Q: The target is a response regulator transcription factor from Chloroflexota, possibly a single domain of it: MRRRRDRDPVDQLSPREVDVLTALARGRANKEIDQDLSIGEETVKTHVSNILSKLHLANRTQAAIYGLQQRLVPLDDALE

The starting binder is an antibody Fv: VH: EVQLLQSGAELVRPGALVKLSCKASGFDRKKALIHWVKQRPEQGLEWFGWIIIALDIIIYDPKFQGKASITADTSSNTAYLQLSSLTSEDTAVYYCAGEDPSLAIVLYWGQGTSVTVSS VL: DVLMTQTPLSLPVSLGDQASISCRSSQSLVNISGDTMLEWYLQKPGQSPKLLIYKLSNRASGVPDRFSGSGSGTDFTLKISRVEAEDLGVYYCFQDYRAYDTFGGGTKLEIK

Folding the sequences together gives this model.
């Protein structure tokens, strides 16, 4: 049985936080993420903050890079 | 057509440094994502990491970080693998391999570069 | 890290036989898009690896339909319905579902 200690930090994200991280990997701004997910810009900010905390990342650029490294989107989707 | 052309064979001494190249051609809109893979004689394939050349975004297998340095030259669409502090364990064929940017799978392979570390 | 275990290490066959190669991962290879990120490669003697199967069961372009991939979250199988001489070589499974990719140890398909 798999232990929590052996899992990637991305496994600790909620489904909505994964949606937001995926949008960050696509280069979306908070306004665009709100438009895509219909959750409000303040909620997007909260999710971004939680993602940064859980993944131990300093800023949203690092989160976007992390999302590409985790293969959340194909390169075609990221570089439209 | 996508092609990956690798640099020629290397014969080097222990403790030396070698830099291997992989020129990518035929990738659409600078979407070259290049993996590096090692194969020691009579052994399996070992993944080192990859680079997105146009973005200089890199990931390494932690086991090889420090031994291997992956870099790129965007103007020539070329990825590089630098190996330092060479030992006999570094004697291998080194492949570069490219992803299909839509499917996100490793599809294209270079011909391999043989590196021999002789003491 | 995701461990990829292939069995057998060597698989002697006669031409025309059915062959089955097993690969097991230490954890699920299903990514967030629902794709199972398991590939199979064939490396013939003196050649670079060549893609056979991607995302569990999809044959790459030009790969004969005698090759099929199947499996579930951690147990995967490559089958060759009728082995031909051109199929001989070493088969590798490969996982690329997250940041760090892993090859299986390889299975040598050879004439016996």
């Amino acid at each position: 049985m798999r232990r929590r200690r052996d899992r990637d930090p991305v496994d600790q994200l909620s489904p909505r936080e994964v949606d937001v991280l995926t949008a960050l990997a696509r280069g979306r701004a908070n306004k665009e993420i709100d438009q895509d997910l219909s959750i409000g810009e303040e909620t997007v900010k909260t999710h971004v903050s939680n993602i940064l905390s859980k993944l131990h990342l300093a800023n949203r650029t690092q989160a976007a890079i992390y999302g590409l490294q985790q293969r959340l989107v194909p390169l075609d989707d990221a570089l439209e | 057509e996508v092609q990956l052309l690798q640099s020629g064979a290397e014969l080097v001494r222990p403790g030396a440094l070698v830099k291997l190249s992989c020129k990518a051609s035929g990738f659409d809109r600078k979407k070259a994502l290049i993996h590096w893979v090692k194969q020691r004689p009579e052994q399996g394939l070992e993944w080192f990491g990859w680079i997105i050349i146009a973005l200089d975004i890199i990931i390494y297998d932690p086991k090889f970080q420090g031994k291997a340095s992956i870099t790129a030259d965007t103007s020539s669409n070329t990825a590089y693998l630098q190996l330092s502090s060479l030992t006999s364990e570094d004697t291998a064929v080194y492949y570069c391999a490219g992803e299909d940017p839509s499917l996100a799978i490793v599809l294209y392979w270079g011909q391999g570069t043989s590196v021999t570390v002789s003491s | 890290d995701v461990l990829m275990t292939q069995t057998p290490l060597s698989l002697p066959v006669s031409l025309g036989d059915q062959a089955s190669i097993s690969c097991r991962s230490s954890q699920s290879l299903v990514n967030i898009s629902g794709d199972t990120m398991l590939e199979w490669y064939l490396q013939k003697p003196g050649q670079s690896p060549k893609l056979l199967i991607y995302k569990l069961s999809n044959r790459a372009s030009g790969v004969p339909d005698r090759f099929s991939g199947s499996g579930s979250g951690t147990d995967f199988t490559l089958k060759i319905s009728r082995v031909e001489a051109e199929d001989l070589g070493v088969y590798y499974c490969f996982q690329d579902y997250r940041a760090y990719d892993t090859f299986g140890g390889g299975t040598k398909l050879e004439i016996k």

How does it sit?

A: All structures and binding effects here are computed estimates, untested by experiment. Binder residues carry HC (heavy chain) or LC (light chain), numbered sequentially along each chain; unprefixed residues are the target's.

HC K31, HC I52, HC L55 and HC P101 cover the stretch around L75, D76 and L79, while HC W50, HC I57 and HC I59 gather at Q69. HC E99 and LC D101 pair with R71, LC R98 reaches D8 and D11, and LC I32 rests on V18.

Q: I need a binder at least as good as the start. Does HC I52->V with LC Y97->R clear that bar?

A: No, it is predicted to fall far short. HC I52 in CDR-H2 lies against L75, and LC Y97 in CDR-L3 grazes Q70 and R71. The variant has no reliable pose, so contacts cannot show whether the shorter side chain or the added charge matters.

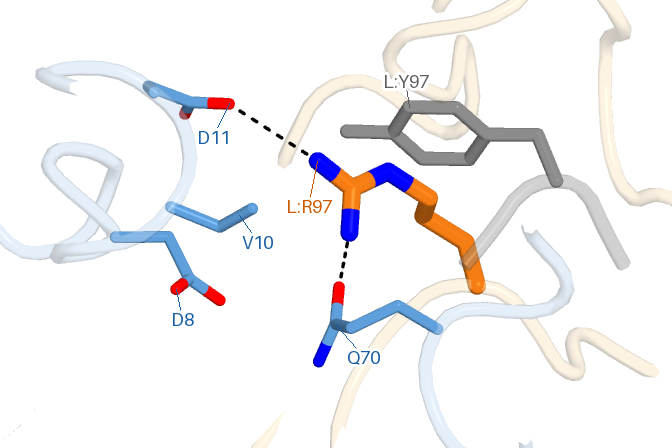
LC Y97->R near D8, V10, D11 and Q70, with the old side chain gray, the new one orange and target residues blue. In every panel, a dashed line is a polar contact in that particular model; a bond that most other predictions lack is treated as absent in the text.

Q: How does LC I32->T with LC R98->Q compare in affinity?

A: Its predicted affinity is lower. LC T32 in CDR-L1 keeps the V18 contact, but neutral LC Q98 only brushes the surface where arginine formed salt bridges with D8 and D11. Losing that charge pairing is a plausible cause, though not isolated.

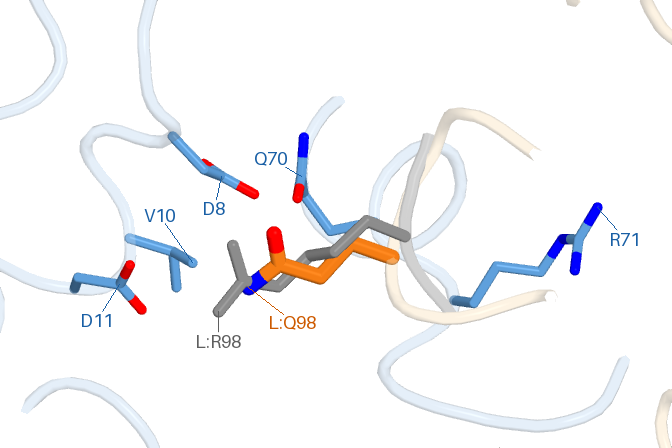
LC R98->Q beside D8, V10, D11, Q70 and R71.

Q: How does HC K31->Y affect the favorability of binding?

A: It drops sharply in the prediction. This CDR-H1 lysine lies against L79 and pairs with D76. Tyrosine yields no trustworthy pose; presumably a rigid, neutral ring cannot replace a flexible chain with a positive tip.

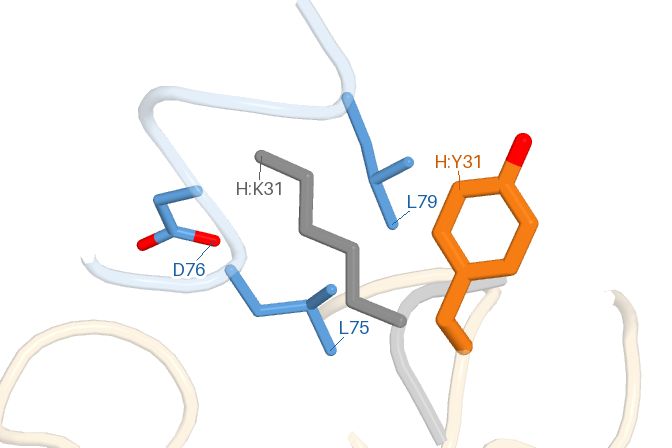
HC K31->Y beside L75, D76 and L79.

Q: I'm planning HC S102->F with LC Y97->R. What happens to binding?

A: Predicted binding decreases greatly. HC S102 in CDR-H3 skims P74 and D76, and the variant's placement is uncertain. LC Y97->R now appears in another large loss, making it suspect, but it is never tried alone.

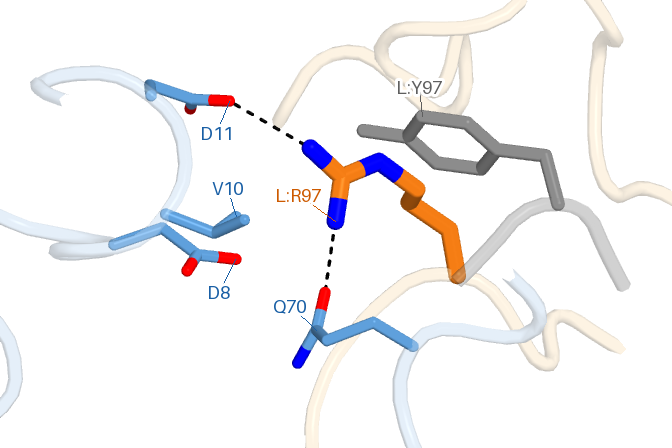
LC Y97->R near D8, V10, D11 and Q70.

Q: What would you expect from HC P101->K with LC A99->L?

A: Expect much weaker binding, with no dependable pose. HC P101 in CDR-H3 makes backbone hydrogen bonds with L75 and D76, while LC A99 lightly touches Q69 and Q70. Lysine might loosen the loop, or leucine might crowd the target.

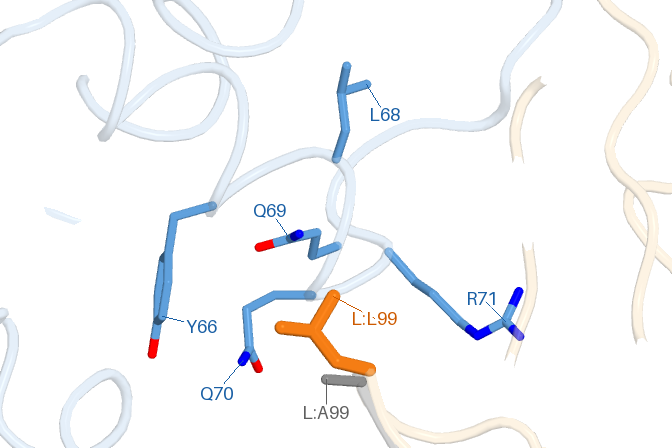
LC A99->L overlaid on the earlier pose, near L68, Q69, Q70 and R71.

Q: Does LC I32->V with LC D101->A at least match the start?

A: Yes, it is predicted to surpass it, and becomes the current lead. LC V32 contacts L72 instead of V18. LC A101 in CDR-L3 gives up a salt bridge with R71, but LC D96 forms one, and the HC A104 backbone now bonds to R71 while that of LC R98 lets go. R71 may settle better with fewer acids around it, although either substitution could be responsible.

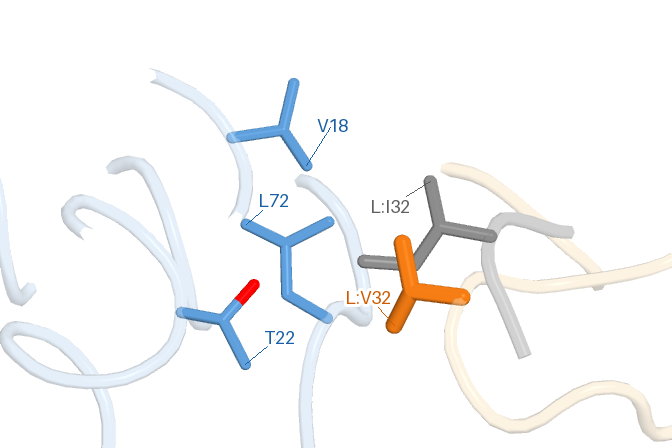
LC I32->V beside V18, T22 and L72.

Q: How does adding LC D96->T compare with the current lead?

A: It outperforms it in predicted affinity and takes over, carrying the earlier pair forward. This CDR-L3 threonine keeps the backbone bond to R71 and trades the salt bridge for a hydrogen bond. LC R98 regains its backbone bond, HC L33 meets L75, and HC K31 meets L79. With HC E99 already supplying negative charge, a small neutral partner seems to suit R71.

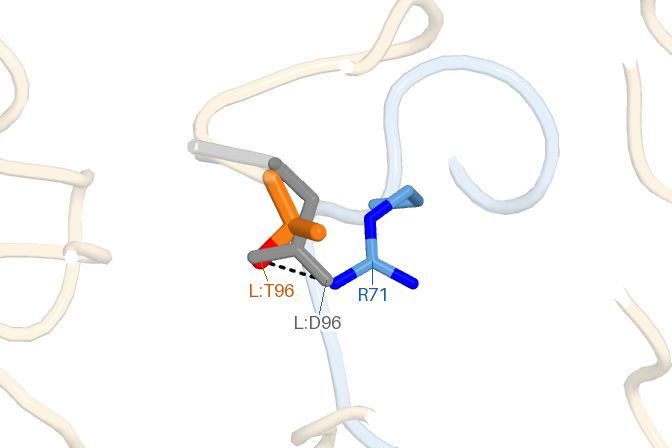
LC D96->T beside R71.

Q: How do HC S102->E and HC A104->E affect the favorability of binding?

A: It falls steeply in the model. HC E102 loses the backbone bond to D76, and HC E104 still touches P74 but loses the one to R71. Packing on L75 and L79 thins too. Extra acids near D76 may repel it or distort CDR-H3.

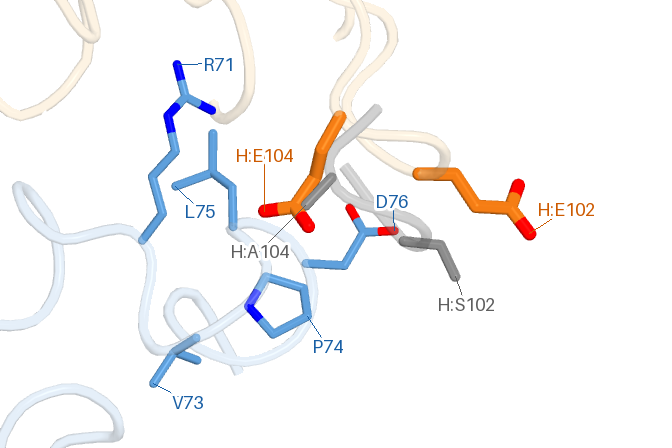
HC A104->E and HC S102->E near R71, P74, L75 and D76.

Q: Suppose I introduce HC I57->V with HC S102->W. What happens?

A: Predicted binding decreases. The shorter HC V57 in CDR-H2 keeps I65 and Q69 but no longer reaches L68. HC W102 leans on D76 without the backbone bond. Either loss could matter.

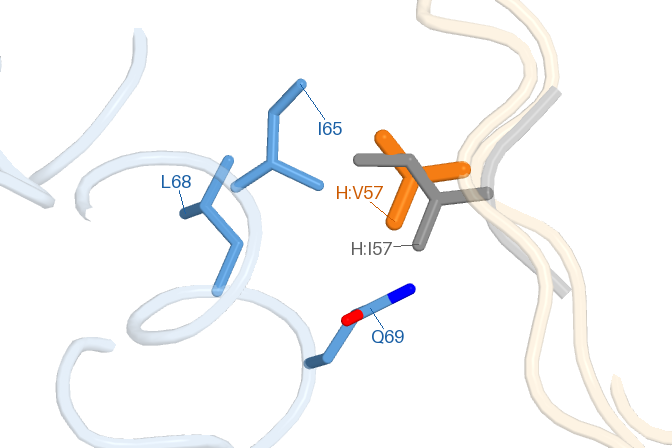
HC I57->V beside I65, L68 and Q69.

Q: What would you expect from HC E99->Y with LC T96->Y?

A: Expect far weaker binding. Both original residues hold R71, HC E99 by a salt bridge from CDR-H3 and LC T96 by hydrogen bonds. No convincing pose emerges, perhaps because the rings remove the countercharge and crowd the arginine.

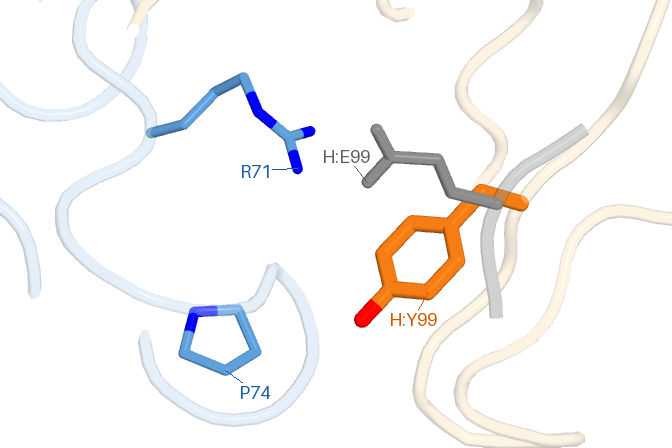
HC E99->Y overlaid on the earlier pose, near R71 and P74.

Q: Is HC E99->M with HC S102->N at least as good as the current lead?

A: No, it is predicted to be much worse, and its placement is unresolved. Methionine cannot pair with R71 as glutamate does, which may explain the loss, but HC S102, bonded to D76, changes as well.

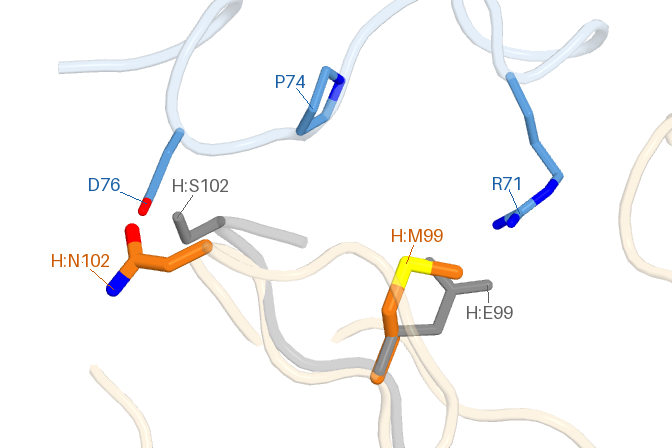
HC S102->N and HC E99->M overlaid on the earlier pose, near R71, P74 and D76.

Q: How does HC L33->Y with HC P101->S compare?

A: Its modeled affinity is far lower. HC Y33 in CDR-H1 still meets L75, but HC S101 loses the backbone bonds to L75 and D76. HC W50 also leaves R71, and LC R98 leaves D8. Proline's rigidity may be what aligns the loop, though the tyrosine could contribute.

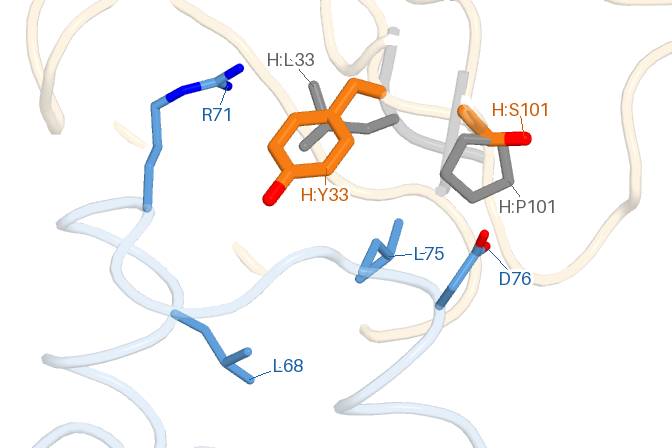
HC P101->S and HC L33->Y near L68, R71, L75 and D76.

Q: What do HC W50->S and LC R98->P do to the favorability of binding?

A: It goes down greatly in the prediction, with no credible pose. Serine lacks the broad CDR-H2 ring that covers Q69 and R71. Proline lacks both the charge for D8 and D11 and a backbone hydrogen-bond donor. Their effects cannot be separated.

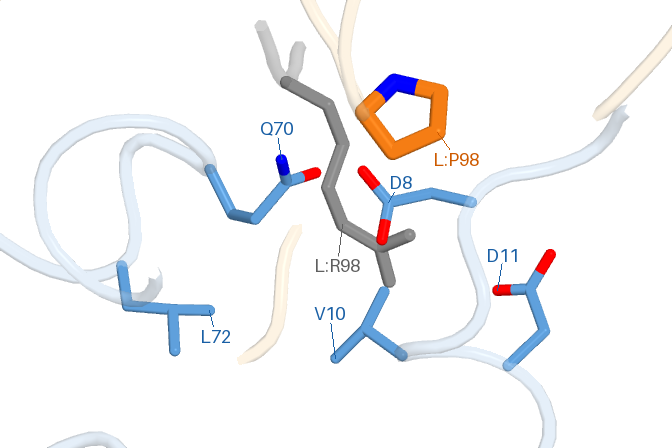
LC R98->P near D8, V10, D11, Q70 and L72.

Q: I'm planning HC I59->Y with HC S102->P. What happens?

A: Predicted binding decreases substantially. HC Y59 in CDR-H2 retains the Q69 contact. HC P102 loses the backbone bond to D76, and neighboring HC P101 loses its bond to L75. That suggests, without proving, that the added proline disrupts the backbone pairing.

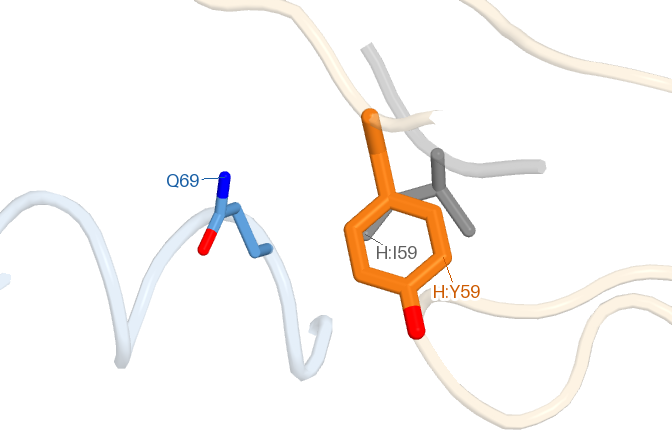
HC I59->Y beside Q69.

Q: What would you expect from HC I52->T with HC L55->V?

A: Expect weaker binding. Polar HC T52 only grazes L75, and the shorter HC V55 no longer holds L79. These target leucines appear to need enough hydrophobic reach from CDR-H2.

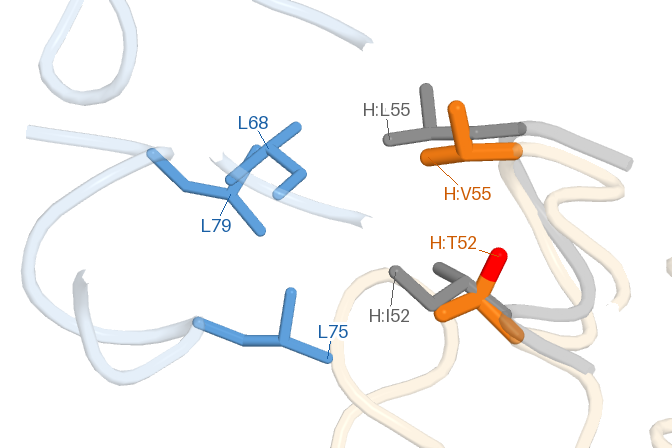
HC L55->V and HC I52->T near L68, L75 and L79.

Q: Does HC P101->E meet the bar set by the current lead?

A: No, it is predicted to miss by a wide margin. The backbone bonds to L75 and D76 vanish, and nearby packing erodes. Charge repulsion with D76 may contribute, but variants with lysine or serine here also fare badly, so losing proline's shape is the likelier common explanation.

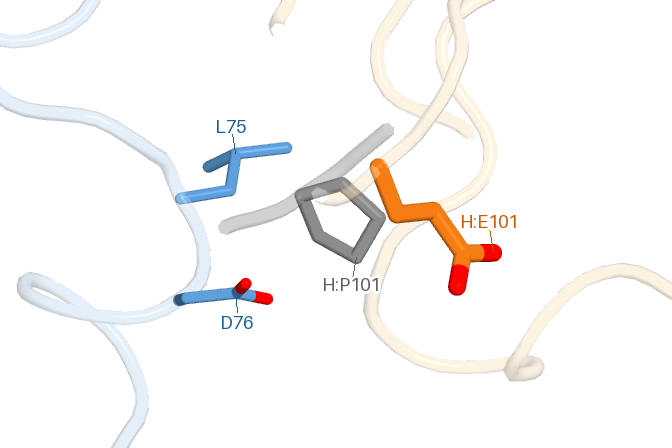
HC P101->E beside L75 and D76.

Q: How does HC K31->M with HC I52->V compare?

A: It trails the current lead in predicted affinity. HC V52 still touches L75, and HC M31 keeps L75 and L79 but loses the D76 salt bridge. As with tyrosine here, the missing positive charge is a reasonable suspect, though valine may share the cost.

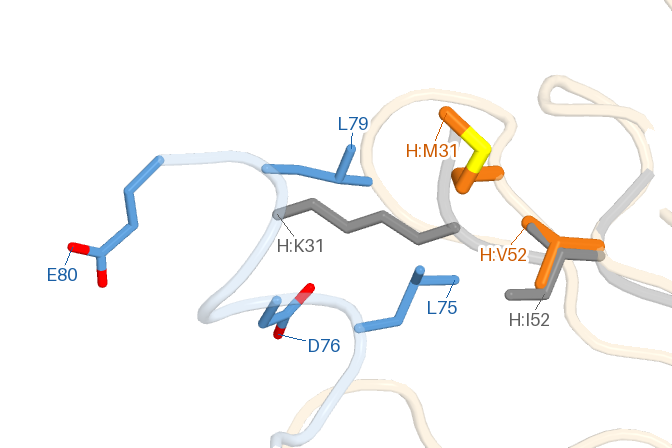
HC K31->M and HC I52->V near L75, D76, L79 and E80.

Q: How does LC A101->L affect the favorability of binding?

A: It goes down in the model. Leucine reaches R71, where alanine makes no steady contact, but HC K31 loses packing on L75 and D76, and HC L33 leaves L75. The extra bulk may shift the binder enough to cost more than it gains.

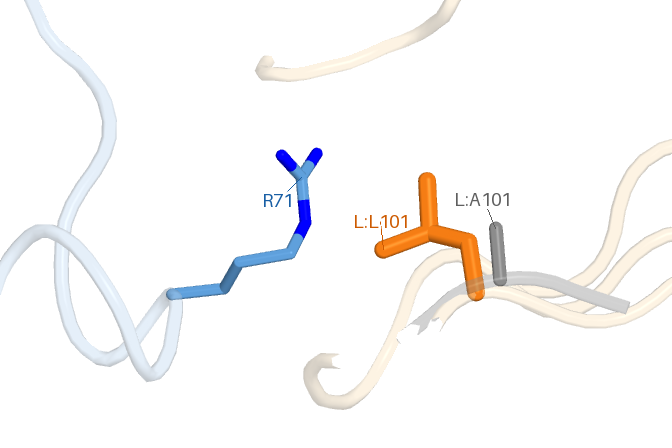
LC A101->L beside R71.

Q: Which design is best overall?

A: The one carrying LC I32->V, LC D96->T and LC D101->A, predicted to bind far better than the start, with a confidently modeled interface.

Its sequence is: VH: EVQLLQSGAELVRPGALVKLSCKASGFDRKKALIHWVKQRPEQGLEWFGWIIIALDIIIYDPKFQGKASITADTSSNTAYLQLSSLTSEDTAVYYCAGEDPSLAIVLYWGQGTSVTVSS VL: DVLMTQTPLSLPVSLGDQASISCRSSQSLVNVSGDTMLEWYLQKPGQSPKLLIYKLSNRASGVPDRFSGSGSGTDFTLKISRVEAEDLGVYYCFQTYRAYATFGGGTKLEIK

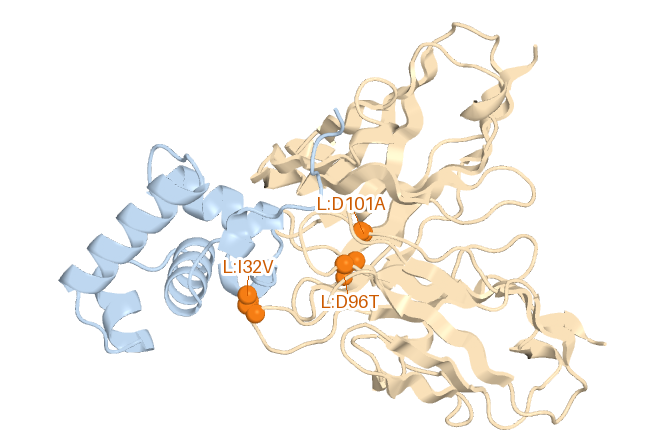
The final complex, with the target pale blue, the binder pale orange and side chains that differ from the start as orange spheres.

Q: What does this target want from a binder?

A: Around R71, the predictions favor an acid at HC 99, a small neutral hydrogen-bonding residue at LC 96 and a small side chain at LC 101. Along P74 to D76, they favor proline at HC 101, with small residues at HC 102 and HC 104 preserving the backbone bonds. Positive side chains suit HC 31, facing D76, and LC 98, facing D8 and D11.

The favored hydrophobic cover comes from HC L33, HC I52 and HC L55 over L75 and L79, HC W50, HC I57 and HC I59 around Q69, and LC V32 against V18 and L72. Many of these preferences are inferred from paired substitutions and remain tentative. The predictions argue against crowding R71, placing acids beside D76, shortening the CDR-H2 hydrophobes, neutralizing HC K31 or LC R98, and replacing HC P101.